Engineer: The target is a bacterial DinB family protein, with this sequence: MNLYTPKQLADSMRVVRKNTILIAEDIPEAQYDYRPAPDSRSVRETLLHMASMTLFDLHIHEEQKLTSMEGFDLRGFFAGLRTNEKGSLPKAEIVAVLRDEGERWCDWVETLPEARAVEIVARGGAGSGGKNRFEMLINSKEHEMHHRAQLMVIERLLGIVPHPTRNRQRPKESAQGSTT

The starting design is a 76-residue minibinder: MIDKLVDRAFFDAKLSPDEYDRLKERLAEIAKDAGDNGSGEEVRKQVKKAIDEFEDWFPYQIDDDDIDYIVKELMK

The two are predicted to dock like this:
Amino acid sequence: MNLYTPKQLADSMRVVRKNTILIAEDIPEAQYDYRPAPDSRSVRETLLHMASMTLFDLHIHEEQKLTSMEGFDLRGFFAGLRTNEKGSLPKAEIVAVLRDEGERWCDWVETLPEARAVEIVARGGAGSGGKNRFEMLINSKEHEMHHRAQLMVIERLLGIVPHPTRNRQRPKESAQGSTT
Amino acid sequence: MIDKLVDRAFFDAKLSPDEYDRLKERLAEIAKDAGDNGSGEEVRKQVKKAIDEFEDWFPYQIDDDDIDYIVKELMK
Repeated sequence: MNLYTPKQLADSMRVVRKNTILIAEDIPEAQYDYRPAPDSRSVRETLLHMASMTLFDLHIHEEQKLTSMEGFDLRGFFAGLRTNEKGSLPKAEIVAVLRDEGERWCDWVETLPEARAVEIVARGGAGSGGKNRFEMLINSKEHEMHHRAQLMVIERLLGIVPHPTRNRQRPKESAQGSTT
Repeated sequence: MIDKLVDRAFFDAKLSPDEYDRLKERLAEIAKDAGDNGSGEEVRKQVKKAIDEFEDWFPYQIDDDDIDYIVKELMK
């Protein structure tokens, strides 16, 4: 019996990406080029960076089905994406990409056979080691949660109360007439 | 050389193109210093320091096996 399955990962990532999208929607487009510090990513750059990583997963594991990164140009791959973080995609397109990629990633991972999930993607030639696909996919969720937390701090700097805080602060509806 | 090393060691580190470029530059400096006077222990310390300097990194993406691989390749 496996402790954690591709279906469970997909279900978890659906929640993670839904919250990413809610944050992206809550930040006004006029603030998408805001940087909390001169050498940090802007809102736009952070969201595009997160989108690029789920595209990387789909490219490596679903489309190309690589078992080795030998000869793969990582820098060139990310630099060539429409979601390159130096690009200027407007808010509506970024949200659409995050939604569409998130659905594709989660639908694919949900159906990923465990035999495929444990396949090693080698970093290079013989003896170079590597990571299994499932580890790489978990890493992408962890990476998104990391940057999502940065965005929630940025929301507060912009005077926006993040949605989880707003939901926790929502008054309970008053109990109306108890039975007895 | 350094390009291949970075691609192999950091293939799942979720780095931007600019972050890859900065990391390649830093590792090239470490490799040069190692060729002059470096010990394996000092090279490992400098590699860990270089990784830690990238604030936007997700630090759990680079484990001890990755660091061991990097140090071994730099010390060749």

How does it sit?

Analyst: The binder's loop from Phe11 to Lys14 lies against the target's Met136 and Asn139. Its second helix meets the target's Leu74, Arg75 and Phe78, while its acidic residues pair with the target's Arg41, Lys86 and Arg123. Every structure and outcome here comes from computation, with nothing measured in an assay.

Engineer: How does D12E change affinity in the first trial?

Analyst: It is predicted to lower it sharply. In the binder's loop, Asp12 packs on the target's Met136, forms a salt bridge with Lys131 and hydrogen-bonds to Asn139. With glutamate, no reliable bound arrangement emerges. The charge is unchanged, so the extra length is the likely problem.

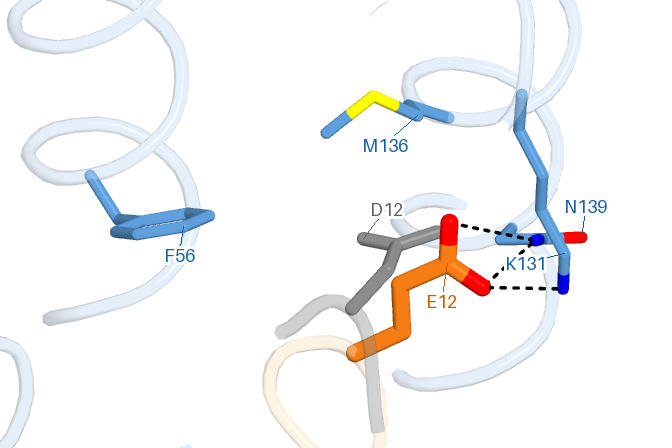
D12E near the target's Lys131, Met136 and Asn139, with the old side chain gray, the new one orange and target residues blue. In every panel, a dashed line is a polar contact in that particular model; the description keeps to bonds found in a majority of the models.

Engineer: Which direction does binding move with R8Q/D12N/W57E?

Analyst: Upward, in the prediction, making this the running best. In the first helix, Gln8 still rests on the target's Arg123 but loses arginine's salt bridge to Glu70. Asn12 gives up the target's Lys131 while keeping the hydrogen bonds to Asn139. Loop residue Glu57 pairs with the target's Arg41, where tryptophan had no steady contact. The substitutions come together, so none can take the credit alone.

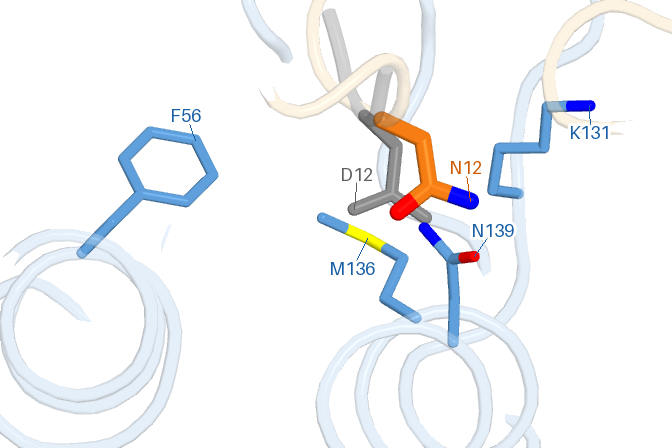
D12N beside the target's Lys131, Met136 and Asn139.

Engineer: Is the D18N/D21E/Y69L variant worse than the running best?

Analyst: Yes, it is predicted to be far worse, with no dependable placement. In the second helix, Asp18 only grazes the target's Lys86, while Asp21 forms a salt bridge with Arg75. The binder's Tyr69, in the fourth helix, lies against the target's Arg123 and Ser128. Lengthening Asp21 or removing that ring could matter, but the effects are inseparable.

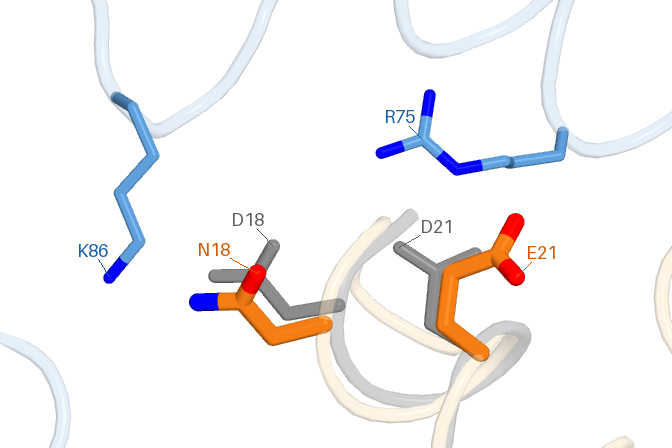
D18N and D21E laid onto the earlier design's pose, near the target's Arg75 and Lys86.

Engineer: Does Y20I strengthen the binder's hold?

Analyst: Yes, modelled binding strengthens, and the substitution is carried forward. Tyr20, in the second helix, touches the target's Leu74 and Phe78; isoleucine touches Leu74 and Arg75. A compact hydrophobic side chain may fit better against the leucine and the arginine's carbon stem.

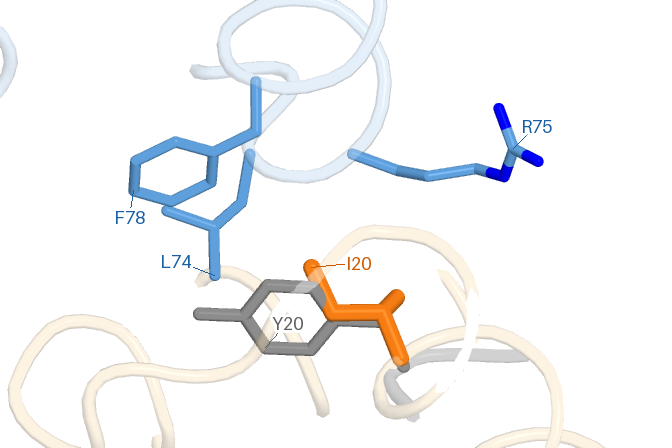
Y20I with the target's Leu74, Arg75 and Phe78.

Engineer: What does S16N/P17M/Y69P do to affinity?

Analyst: Predicted affinity falls steeply, and the binder finds no convincing pose. Its loop residue Ser16 only brushes the target's Arg41, His49 and Glu85, but Pro17 starts the second helix against Arg75, Phe78 and Ala79. Methionine lacks proline's rigidity, while proline replacing the binder's Tyr69 removes an aromatic ring and may distort that helix. Any of the changes could be responsible.

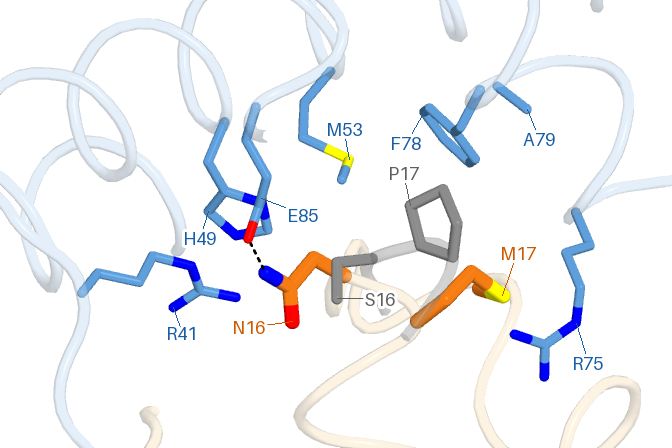
S16N and P17M among target residues including Arg41, Arg75, Phe78 and Glu85.

Engineer: Which way does binding go with S16D alone?

Analyst: Far downward, by the prediction. Unlike serine, the aspartate forms a salt bridge with the target's Arg41, but it also presses against the like-charged Glu85. Elsewhere, the binder's Asp7 loses its hydrogen bond to the backbone of the target's Leu74. Repulsion and rearrangement plausibly outweigh the new pairing.

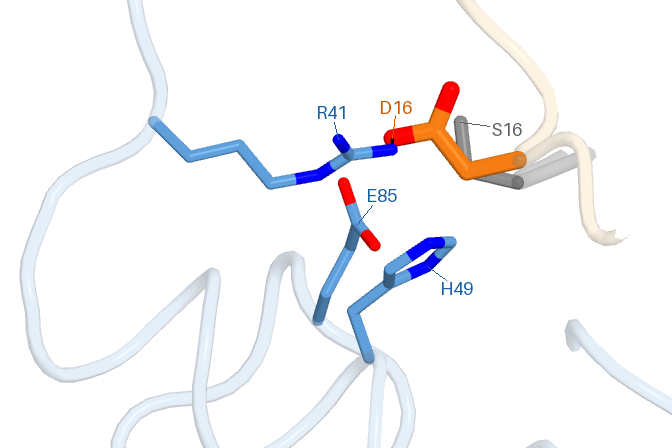
S16D near the target's Arg41, His49 and Glu85.

Engineer: Is F11M/E19Q/I20L a weaker binder than the running best?

Analyst: Yes, it is expected to be much weaker, and its position becomes uncertain. The binder's Phe11 nestles among the target's Met69, Leu74, Val121 and Met136 and against Arg123 and Lys131. Methionine lacks its flat ring. In the binder's second helix, Gln19 removes the charge paired with the target's Arg41, and Leu20 alters the shape facing Leu74. No single cause is isolated.

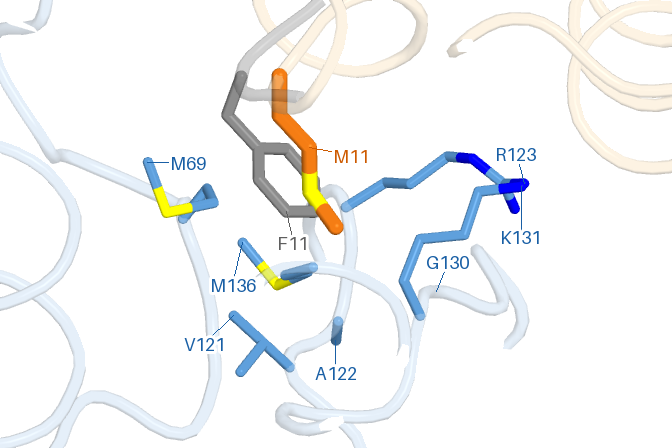
F11M with the target's Met69, Val121, Arg123 and Met136.

Engineer: Does N12E tighten the hold?

Analyst: No, computed binding gets far weaker, with no settled pose. Asn12 sits on the target's Met136 and hydrogen-bonds to Asn139. Glutamate now fares badly in place of both aspartate and asparagine, suggesting that this loop position needs a short side chain.

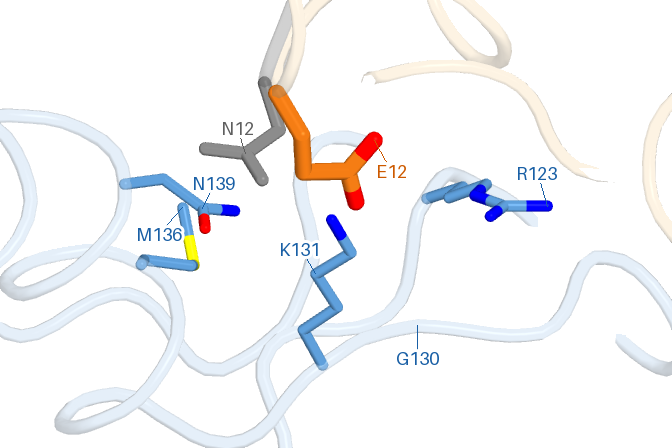
N12E near the target's Lys131, Met136 and Asn139.

Engineer: How does D65E affect affinity?

Analyst: It probably leaves predicted affinity unchanged, so the running best stays. Either acid at this fourth-helix position only skims the target's Arg123. Extra length seems harmless at the interface's edge.

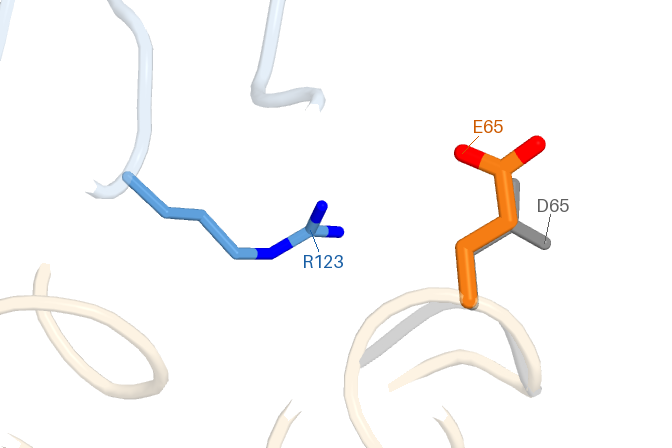
D65E beside the target's Arg123.

Engineer: Where does binding move with F11W/E19K/Y60F?

Analyst: Steeply downward in the model, leaving no trustworthy arrangement. Tryptophan may crowd the target patch that holds Phe11, and lysine puts a positive charge where Glu19 paired with the target's Arg41. The binder's loop residue Tyr60 had no steady target contact. The first two are the likelier suspects, though neither is tried alone.

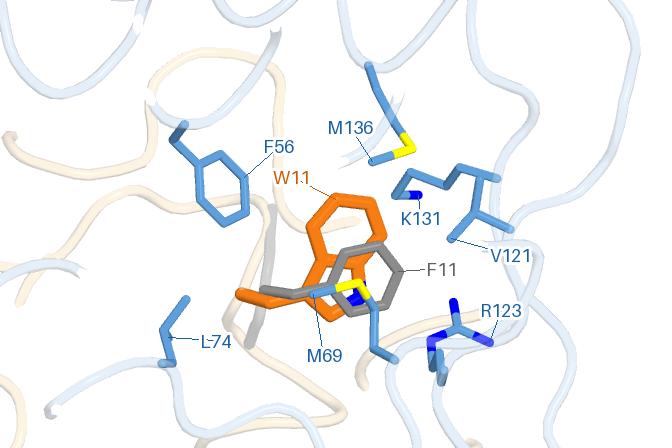
F11W among the target's Met69, Leu74, Val121 and Met136.

Engineer: Is the G35K variant worse than the running best?

Analyst: No, it is predicted to be about equivalent, and it is not kept. Neither glycine nor lysine at this second-helix position makes lasting contact with the target, which probably explains the indifference.

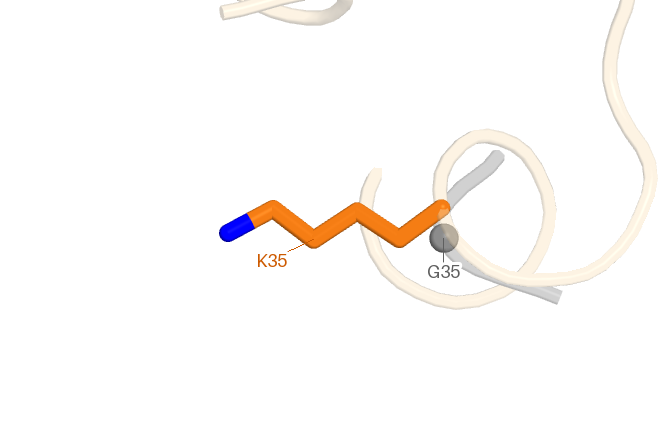
G35K, with no target residue close enough to draw.

Engineer: Does Q61F strengthen binding?

Analyst: Yes, predicted binding strengthens, and this becomes the running best. The binder's loop residue Gln61 had no steady contact by this stage, whereas phenylalanine lies against the target's Asn139, Glu142 and His143. Covering that helical surface with a ring seems to outweigh small losses, including the backbone hydrogen bond from the binder's Asn12 to the target's Asn139.

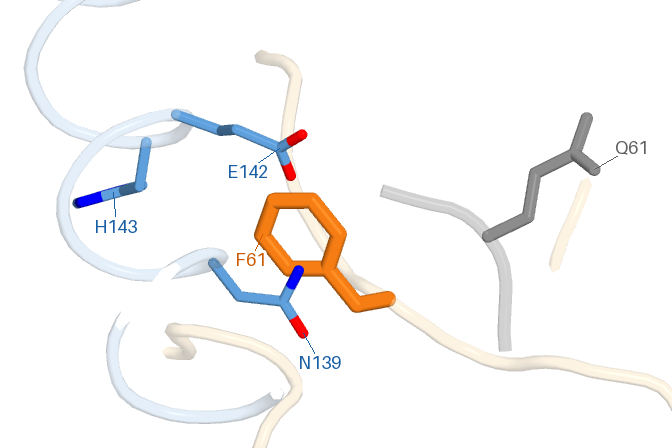
Q61F with the old binder laid onto the new pose, beside the target's Asn139, Glu142 and His143.

Engineer: How does I2V change affinity?

Analyst: It is predicted to lower it. Neither side chain at this first-helix position steadily touches the target, and contacts elsewhere are both gained and lost. They offer no clear explanation.

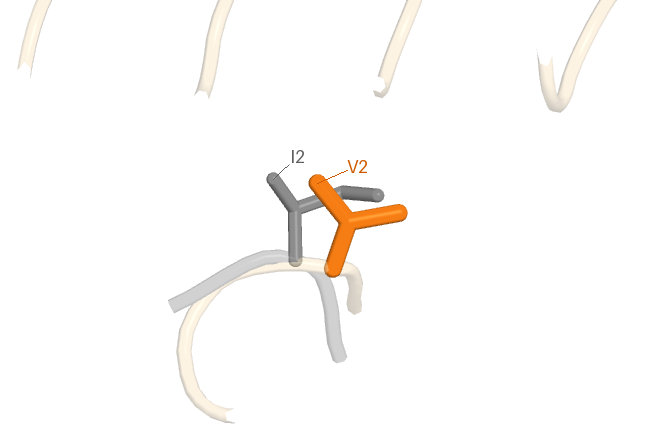
I2V, with no target residue near enough to show.

Engineer: Which direction does S16D take binding now that Phe61 is present?

Analyst: Far downward again, in the prediction, this time without a credible pose. Serine's light contacts are as before, so placing an acid beside the target's Glu85 remains a plausible cause.

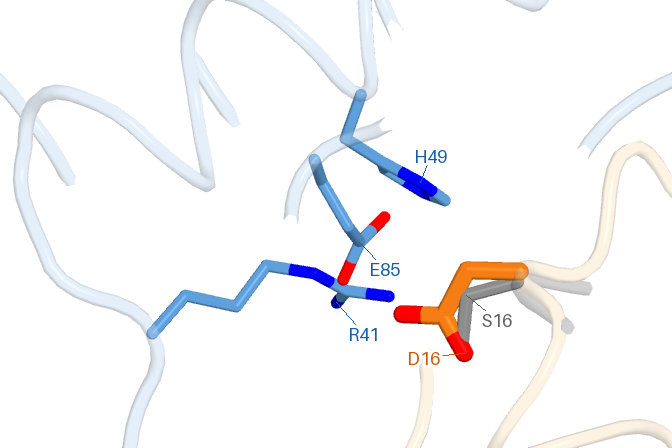
S16D laid onto the earlier design's pose, near the target's Arg41, His49 and Glu85.

Engineer: Is P59H worse than the running best?

Analyst: Yes, its modelled binding is worse. Histidine keeps the loop proline's contacts with the target's His143 and His146 and adds a hydrogen bond to His146. However, the binder's Phe61 loses touch with the target's Asn139. Proline may be holding this loop in a useful shape.

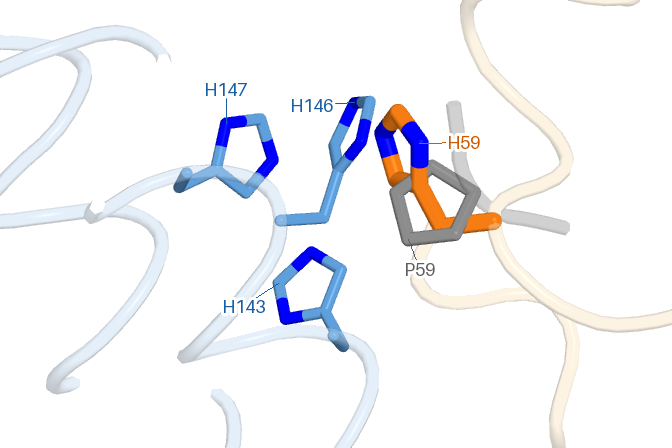
P59H with the target's His143, His146 and His147.

Engineer: Which design is best overall?

Analyst: The one carrying R8Q/D12N/Y20I/W57E/Q61F, which is predicted to bind far better than the start, with a confidently modelled interface: MIDKLVDQAFFNAKLSPDEIDRLKERLAEIAKDAGDNGSGEEVRKQVKKAIDEFEDEFPYFIDDDDIDYIVKELMK

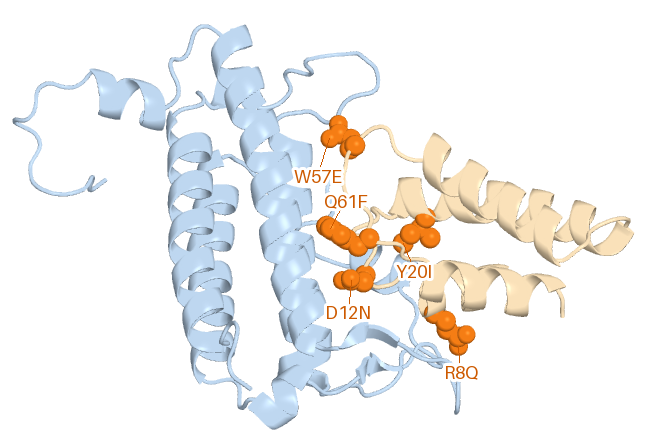
The final complex, with the target pale blue, the binder pale orange and side chains that differ from the start as orange spheres.

Engineer: What does this target want from a binder?

Analyst: The predictions favor a compact hydrophobic residue at binder position 20, against the target's Leu74 and Arg75, and an aromatic ring at 61, against Asn139, Glu142 and His143. They favor a short polar residue at 12, hydrogen-bonding to the target's Asn139, along with serine at 16 and proline at 59.

The binder's Phe11, Pro17 and Tyr69 supply further packing, and its Glu19 and Asp21 pair with the target's Arg41 and Arg75. These look worth keeping, though they change only in combinations. The predictions argue against glutamate at 12, aspartate at 16 and valine at 2, and against assuming that a new salt bridge or hydrogen bond is an improvement by itself.